# Reshaping a nanobody against YeeF

A lysine stands out from a helix of YeeF, a protein from Bacillota, placing a positive charge beside the rings of a tyrosine and a phenylalanine. The starting nanobody sits over this mixed surface. All structures and effects described here come from a predictive model, and real binding may differ.

The target sequence, possibly a single domain: MTEGGGVIKGREYSQHAMERMAPNTPQVRAELSRRAEKTAEQLGYKQGTQKYYEFCKKYVDPRNIPPSVIEDAIASTKPVAGKIVGTFVHETADVKVIVNANGKIVTVIPK

The starting nanobody: QVQLQESGGGLVQPGGSLRLSCAASGTIDSLLFMGWYRQAPGKERELVASIDDDGDTNYAESVEGRFTISRDNVKNTLYLQMNSLKPEDTAMYYCRDVLTGSWGQGTQVTVSS

Predicted complex (target, then binder):
């Protein structure tokens, strides 16, 4: 396992991608909520605003996403250049998967 | 461990432009949530602009429309394009990696005639 992440069937995943694959349990939701709120404040989002809510929702909604769904998204879509130079987006109705140029999964955003 | 180094600051007249850069090195996999902060003498450090791992951005109200944060994962560099600069923008500007809590050493921006 790489520091802060992992390897699944030969593909490298960041720690943050692995955390978003986590089971949807009260314990996981509470921890993700704590992390998202702390991060939102540090990024300047103001509690009570729509932007704060949208940021937190993006990172607090674990969906128990199995690796097969992530791999299917990559295999079944043509990547689109991401907003960050050097990243690429594979998006389906179920998931948005962001990879870098080496194919490492940087983040997984459930829909 | 992430190392952050800011550059691009300087003296500029009101209405001018500067582009700040923050070069990142070390354990850069943690560079998912980054921001630019500033501190004027006698004031608290405040957020100027931030960018998340999806590329979504957030700006302080005082700079929105004038400043643009962007990021290049090939060069591992965070940028702040500052246009229409005002004397109120005078401050030391810092780059931060939110997940590690690491700060750069800062670059001075001074806006005066």
């Amino acid at each position: 396992m790489t520091e802060g992440g992992g390897v699944i069937k030969g593909r490298e995943y960041s720690q943050h991608a692995m955390e978003r694959m986590a089971p949807n349990t009260p314990q996981v939701r509470a921890e993700l909520s704590r992390r998202a709120e702390k991060t939102a404040e540090q990024l300047g989002y103001k509690q009570g605003t729509q932007k704060y809510y949208e940021f937190c929702k993006k990172y607090v909604d674990p969906r128990n996403i199995p690796p097969s769904v992530i791999e299917d998204a990559i295999a079944s879509t043509k990547p689109v250049a991401g907003k960050i130079v050097g990243t690429f987006v594979h998006e389906t109705a179920d998931v948005k998967v962001i990879v870098n140029a080496n194919g490492k999964i940087v983040t997984v955003i459930p829909k | 461990q992430v190392q952050l180094q800011e550059s691009g600051g300087g003296l500029v007249q009101p209405g001018g432009s500067l582009r700040l850069s923050c070069a990142a090195s070390g354990t850069i996999d943690s560079l998912l949530f980054m921001g630019w902060y500033r501190q004027a003498p006698g004031k608290e450090r405040e957020l100027v602009a931030s960018i998340d791992d999806d590329g979504d951005t957030n700006y302080a109200e005082s700079v929105e429309g004038r400043f643009t944060i962007s990021r290049d994962n090939v060069k591992n560099t965070l940028y702040l394009q500052m246009n229409s600069l005002k004397p109120e923008d005078t401050a030391m500007y810092y780059c931060r990696d939110v997940l590690t809590g690491s700060w750069g050493q800062g670059t001075q921006v001074t806006v005066s005639s």

Numbering runs sequentially along each chain, not by an antibody scheme. Every replacement is in the nanobody, and each variant is compared with the parent sequence, the best design so far.

## 1. D52Y, N58H, G101Q

In CDR2, Asp52 forms a salt bridge with target Lys58, while Asn58 hydrogen-bonds to target Lys51 and the Leu43–Gly44 backbone. Gly101 in CDR3 has no steady partner. This variant's predicted grip is looser than before. No reliable pose emerges, so lost polar pairing is only a possible cause.

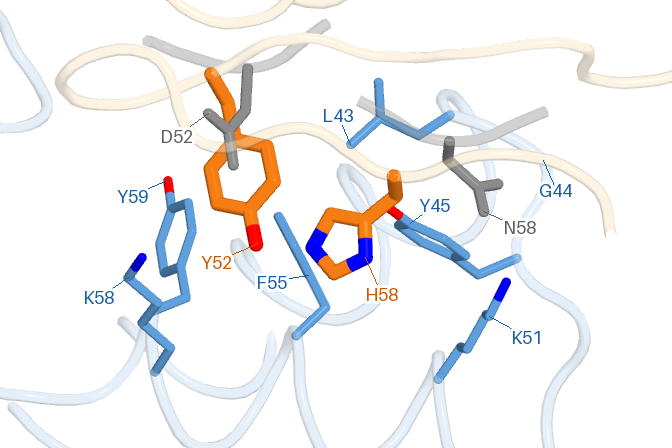
D52Y and N58H near target Lys51 and Lys58, with old side chains gray, new ones orange and target residues blue. Each close-up shows one of several predicted models, with close polar atoms joined by dashes; the discussion ignores those that don't recur across predictions.

## 2. G55D, D56G, N58H

Within CDR2, Gly55 grazes target Lys83 and Ile84, Asp56 pairs with target Lys58 and Lys83, and Asn58 makes the hydrogen bonds just described. Under these replacements, modelled affinity goes down. The model cannot place the binder with confidence; shifting the acid along the loop may not substitute for Asp56.

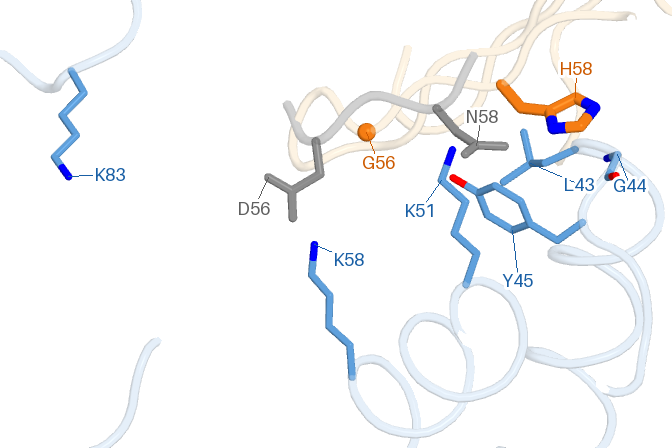
N58H and D56G near target Lys51, Lys58 and Lys83.

## 3. F33H, D52T, D53L

Phe33 in CDR1 lies against target Thr39, Leu43, Phe55 and Tyr59. Asp52 pairs with target Lys58, and Asp53 hydrogen-bonds to target Tyr59 and Thr107. The calculation suggests roughly unchanged binding. His33 keeps Leu43 and Tyr59, Thr52 meets Phe55, and Leu53 hardly reaches YeeF. New hydrogen bonds from binder Ile28 and Asp54 may offset the losses.

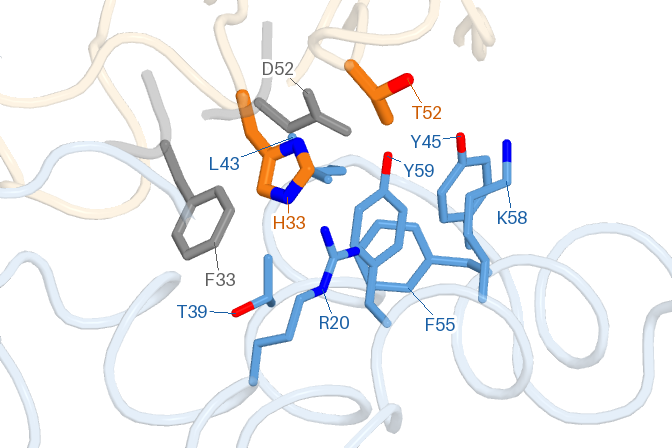
F33H and D52T near target Leu43, Phe55 and Tyr59.

## 4. S30E, F33V, D52E

Ser30 in CDR1 has no lasting contact, Phe33 covers the patch around target Leu43, and Asp52 pairs with target Lys58. Predicted binding of this mutant is greatly enhanced. Glu30 forms a salt bridge with target Lys104, and Val33 retains Thr39, Leu43 and Phe55. Glu52 keeps Lys58 and adds a hydrogen bond to target Tyr59, which binder Leu32 now touches. Longer acids and a smaller hydrophobe seem to fit well together, and all three enter the parent sequence.

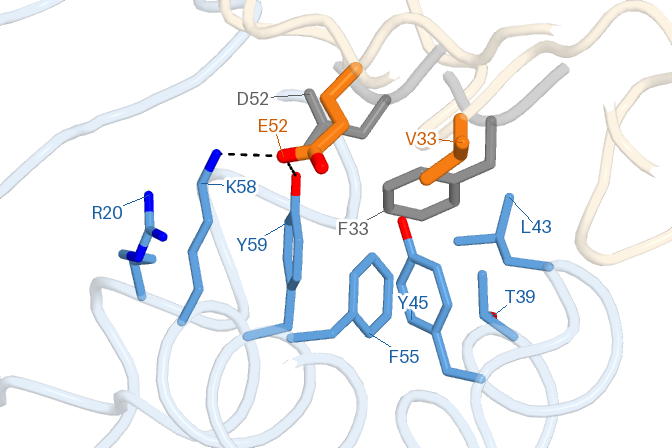
F33V and D52E near target Leu43, Phe55, Lys58 and Tyr59.

## 5. V33H, E52W, D53F

Val33 rests on the target's Leu43 patch, Glu52 engages target Lys58 and Tyr59, and Asp53 now hydrogen-bonds to target His16. The modelled effect is strongly unfavorable. No dependable pose results, perhaps because the rings crowd the site while removing acids.

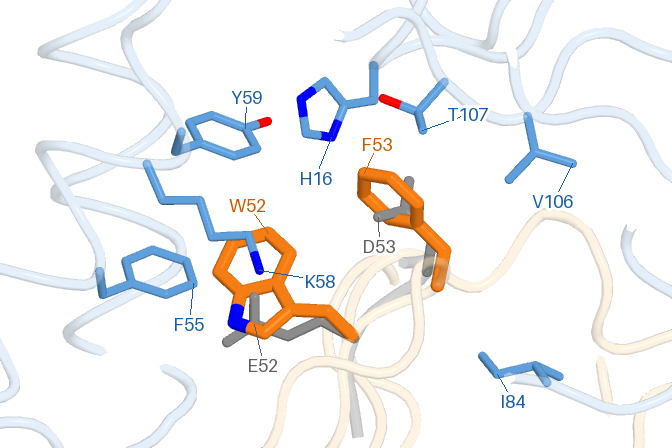
D53F and E52W near target His16, Lys58 and Tyr59.

## 6. D29I, D53L, L99Y

Asp29 in CDR1 bonds to target Asn100 and Lys104, Asp53 to target His16, and Leu99 in CDR3 brushes the target helix around Arg35. The expected grip is far looser than before. The binder's placement becomes uncertain, possibly because hydrocarbon side chains cannot replace these polar bonds.

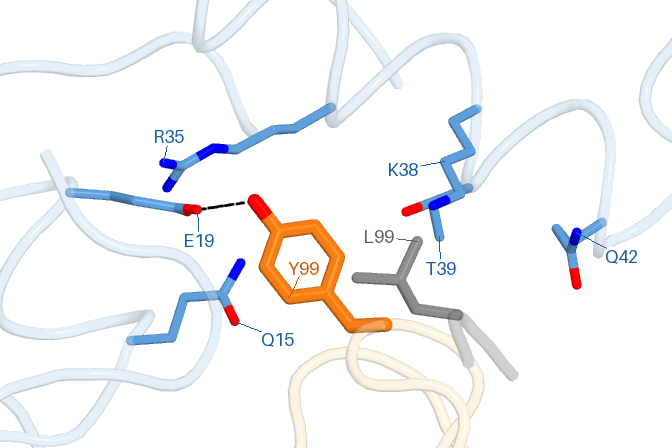
L99Y near target Arg35, Lys38 and Thr39.

## 7. D54Y, L99Y

Asp54 in CDR2 forms a salt bridge with target Lys58, and Leu99 skims target Arg35, Lys38 and Thr39. Computed affinity drops sharply. Yet Tyr54 lies on target Ile98, Thr107 and Ile109, and Tyr99 hydrogen-bonds to Arg35. These contacts do not explain the drop, and they show that touching more need not help.

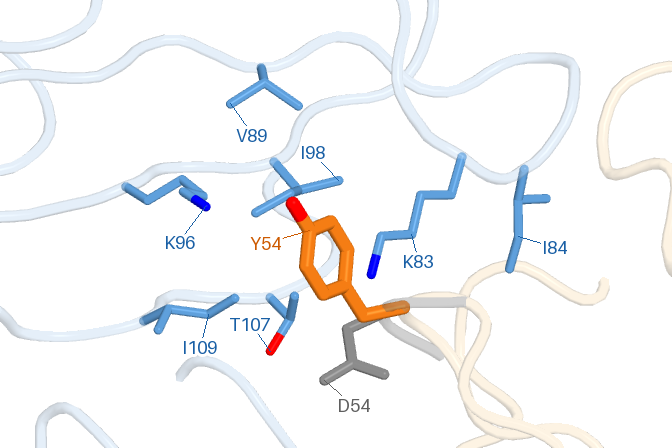
D54Y near target Ile98, Thr107 and Ile109.

## 8. V98N, L99R

In CDR3, Val98 leans on target Gln42 and Leu43, while Leu99 only grazes YeeF. The model suggests better binding. Asn98 moves against target Thr39, and Arg99 finds no steady partner. Framework Tyr37 switches its hydrogen bond from the backbone of target Gln42 to that of Leu43, and Asp29 loses its salt bridge. The gain may reflect this reseating. Both replacements are kept.

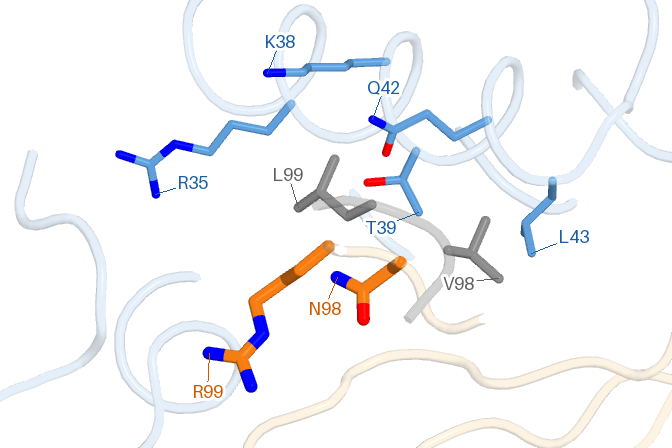
V98N and L99R near target Thr39, Gln42 and Leu43.

## 9. L32F, E52V, D54Q

Leu32 in CDR1 touches target His16 and Tyr59, while Glu52 and Asp54 both pair with target Lys58. Predicted binding is greatly diminished. The nanobody adopts a different pose, with Val52 against target Tyr45, Phe55 and Tyr59, and Phe32 and Gln54 disengaged. Losing both acids may release the loop from Lys58.

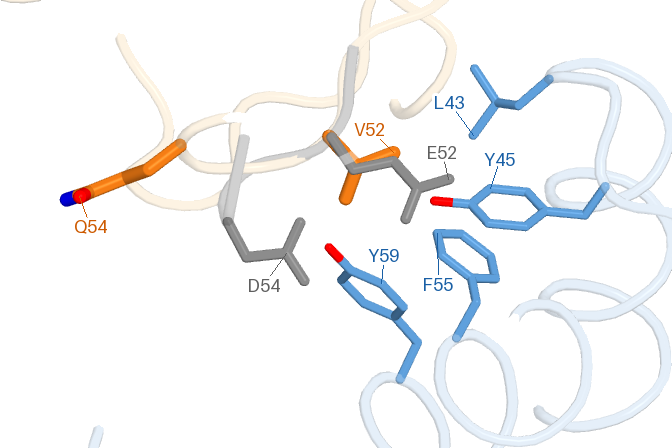
E52V and D54Q near target Tyr45, Phe55 and Tyr59, with the old binder laid onto the new pose.

## 10. L32S, D54G, Y59N

Leu32 contacts target His16 and Tyr59, Asp54 pairs with target Lys58, and the binder's own Tyr59 grazes target Lys51. The computed effect is unfavorable. Gly54 and Asn59 make only glancing contact. Ser32 keeps His16, but both it and Glu52 lose target Tyr59, which may account for the decline.

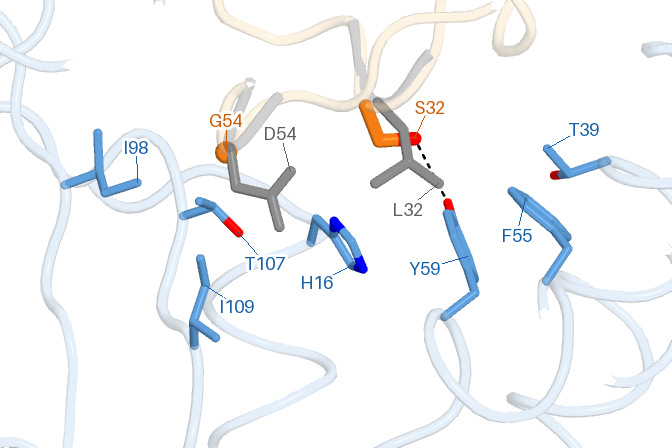
D54G and L32S near target His16, Tyr59 and Thr107.

## 11. S50N, G55N, N98Y

Ser50 in CDR2 lightly touches target Tyr45, Gly55 skims target Lys83 and Ile84, and Asn98 sits against target Thr39. The modelled grip is much looser. No trustworthy pose is found; each side chain grows, so crowding is plausible.

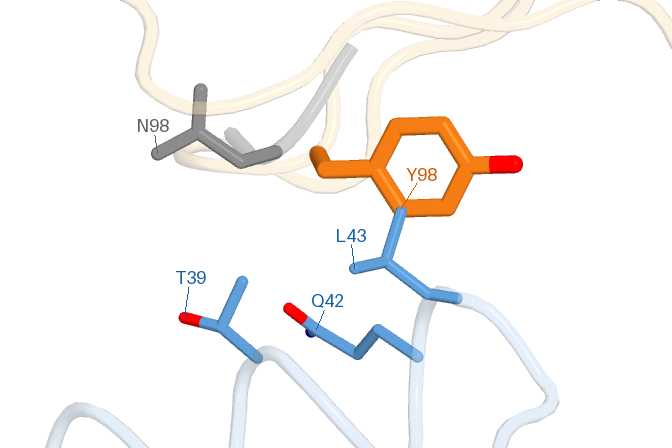
N98Y near target Thr39, Gln42 and Leu43.

## 12. E30I, D53T, D56P

Glu30 pairs with target Lys104, Asp53 hydrogen-bonds to target His16, and Asp56 bridges target Lys58 and Lys83. Expected affinity falls steeply. The model settles on no clear pose. Stripping acids from a lysine-rich site is a likely cause, and proline may also distort CDR2.

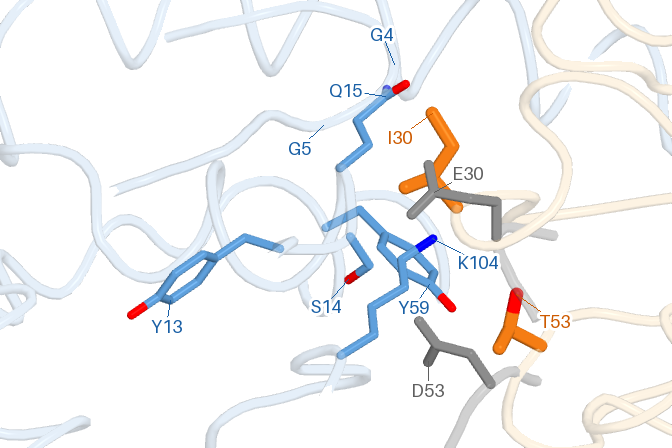
E30I and D53T near target Ser14, Tyr59 and Lys104.

## 13. D54S, N58D, D97T

Asp54 pairs with target Lys58, Asn58 hydrogen-bonds to target Lys51, and Asp97 in CDR3 has no steady contact. The prediction points to better binding. Asp58 now forms a salt bridge with Lys51, while Ser54 and Thr97 touch YeeF only lightly. Binder Leu32 gains target Phe55, and Arg96 and Asn98 gain target Leu43. Negative charge may be better placed this way, and all three replacements join the parent sequence.

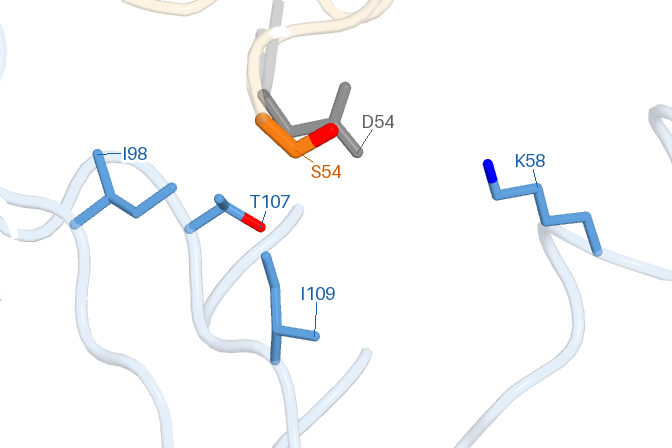
D54S near target Lys58, Ile98, Thr107 and Ile109.

## 14. E52D, S54D, T97D

Glu52 lies along target Lys58 in a salt bridge, Ser54 grazes the target strands around Ile109, and Thr97 brushes target Gln42 and Leu43. With the aspartates restored, predicted binding is diminished. Asp52 still pairs with Lys58, but Asp54 meets hydrophobic Ile109 with no salt bridge, and Asp97 has no partner. Unpaired charge may be the cost. Framework Arg71 also loses its backbone bond to target Val85.

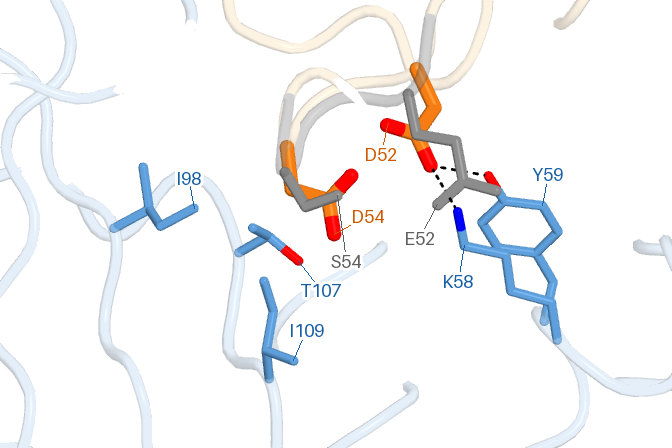
E52D and S54D near target Lys58, Tyr59 and Ile109.

## 15. V33F, N98I

Val33 touches target Leu43, and Asn98 touches both Leu43 and Thr39. The predicted effect is highly unfavorable. Phe33 and Ile98 keep the same partners, but binder Glu30, Leu32 and Arg96 each lose packing. The larger groups may push their neighbors off the surface.

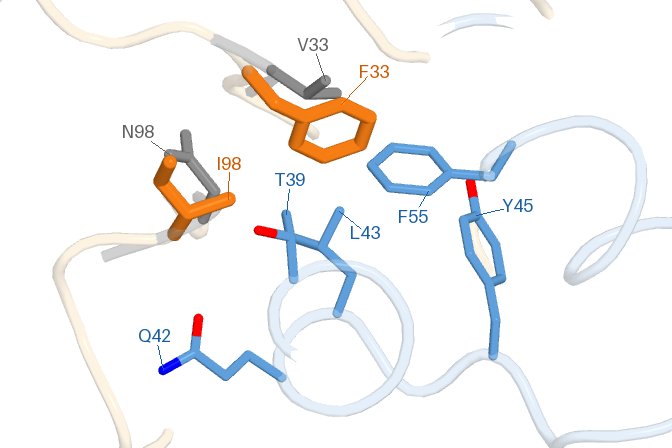
V33F and N98I near target Thr39, Leu43 and Phe55.

## 16. E30M, R96P, T97A

Glu30 pairs with target Lys104. In CDR3, Arg96 hydrogen-bonds to the backbone of target Gln42 and rests on Leu43, which Thr97 grazes. The computed grip is looser. Met30 still lies against Lys104 but cannot form a salt bridge, and positions 96 to 98 let go of YeeF. Either loss could be responsible.

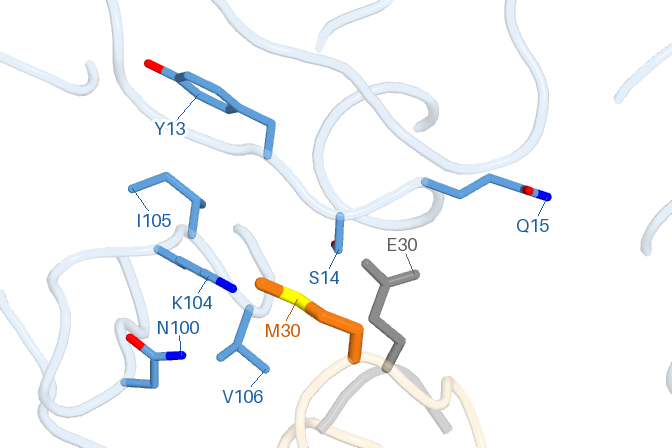
E30M near target Ser14, Lys104 and Ile105.

## 17. V33F, G55D, N98I

Val33 and Asn98 both contact target Leu43, and Gly55 grazes target Lys83 and Ile84. Modelled affinity goes far down. Asp55 gains a salt bridge with Lys83 and Phe33 reaches target Thr39 and Phe55, but the pose shifts, costing Asp29 and Glu30 contacts. The added salt bridge does not rescue the pair from variant 15.

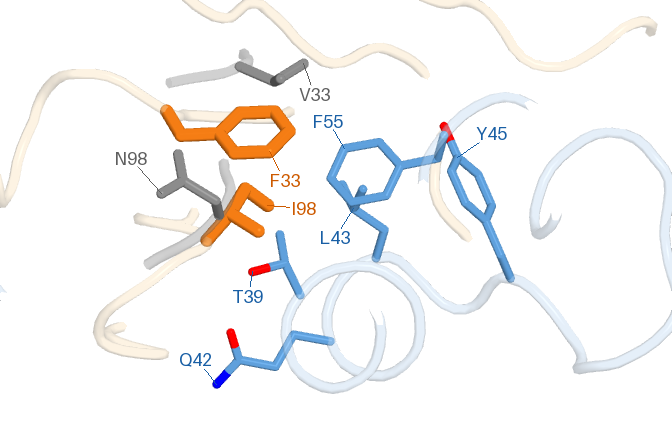
V33F and N98I near target Thr39, Leu43 and Tyr45.

## 18. D29M, E52W, G55D

Asp29 hydrogen-bonds to target Asn100, Glu52 pairs with target Lys58, and Gly55 skims target Lys83 and Ile84. The calculation suggests much poorer binding. Met29 and Asp55 merely rest on those partners, while Trp52 spreads over target Phe55, Lys58 and Tyr59. Asp53 loses its hydrogen bond to target His16. The added packing apparently cannot repay the lost polar bonds.

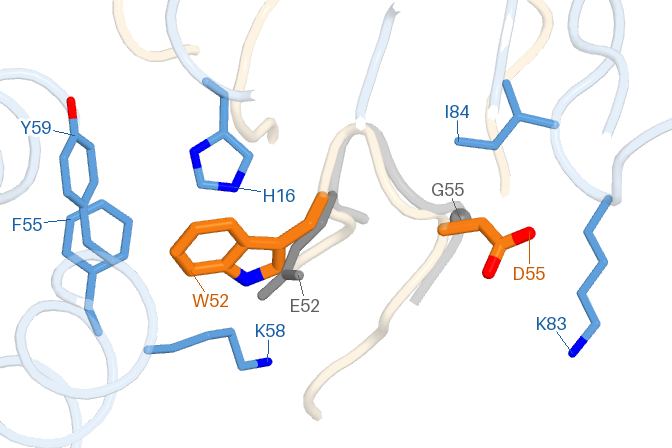
E52W and G55D near target Phe55, Lys58 and Lys83.

## 19. R96H, N98W

Arg96 bonds to the backbone of target Gln42 and lies on Leu43, while Asn98 touches target Thr39 and Leu43. Expected binding of this mutant is diminished. His96 keeps the hydrogen bond but leaves Leu43, and Trp98 gains no new partner. The rings may fit this helix less well.

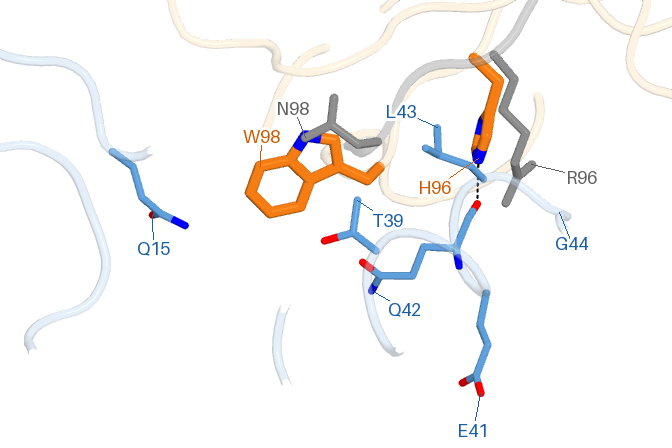
N98W and R96H near target Thr39, Gln42 and Leu43.

## What YeeF wants from a binder

Variant 13 is the best design, with a confidently modelled interface and far better predicted binding than the start. It carries S30E, F33V, D52E, D54S, N58D, D97T, V98N and L99R.

Its sequence: QVQLQESGGGLVQPGGSLRLSCAASGTIDELLVMGWYRQAPGKERELVASIEDSGDTDYAESVEGRFTISRDNVKNTLYLQMNSLKPEDTAMYYCRTNRTGSWGQGTQVTVSS

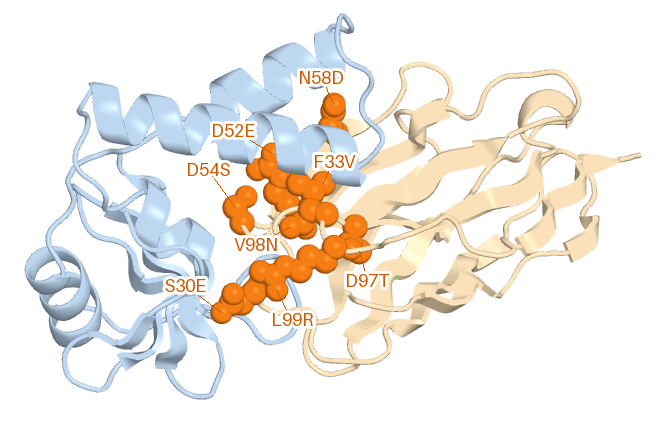
The final complex, with YeeF pale blue, the nanobody pale orange and side chains that differ from the start as orange spheres.

Because replacements came in groups, no single one has a proven effect. The predictions favor acids that reach the target's lysines: Glu30 for Lys104, Glu52 for Lys58, Asp56 for Lys58 and Lys83, and Asp58 for Lys51. They also favor keeping Asp29 and Asp53 as hydrogen-bond partners for target Asn100 and His16, with small neutral polar residues at binder positions 54 and 97.

Around target Leu43, Phe55 and Tyr59, the model prefers modest packing from binder Leu32, Val33 and Asn98. Binder Tyr37 and Arg96 hydrogen-bond to the helix backbone, and framework residues 71 to 74, never varied, lie along target Ile84 and Val85.

The predictions discourage removing several paired acids at once, replacing Gly55, and introducing aromatic rings at binder positions 33, 52, 54, 98 or 99. Well-placed charges and compact side chains fare better than added bulk.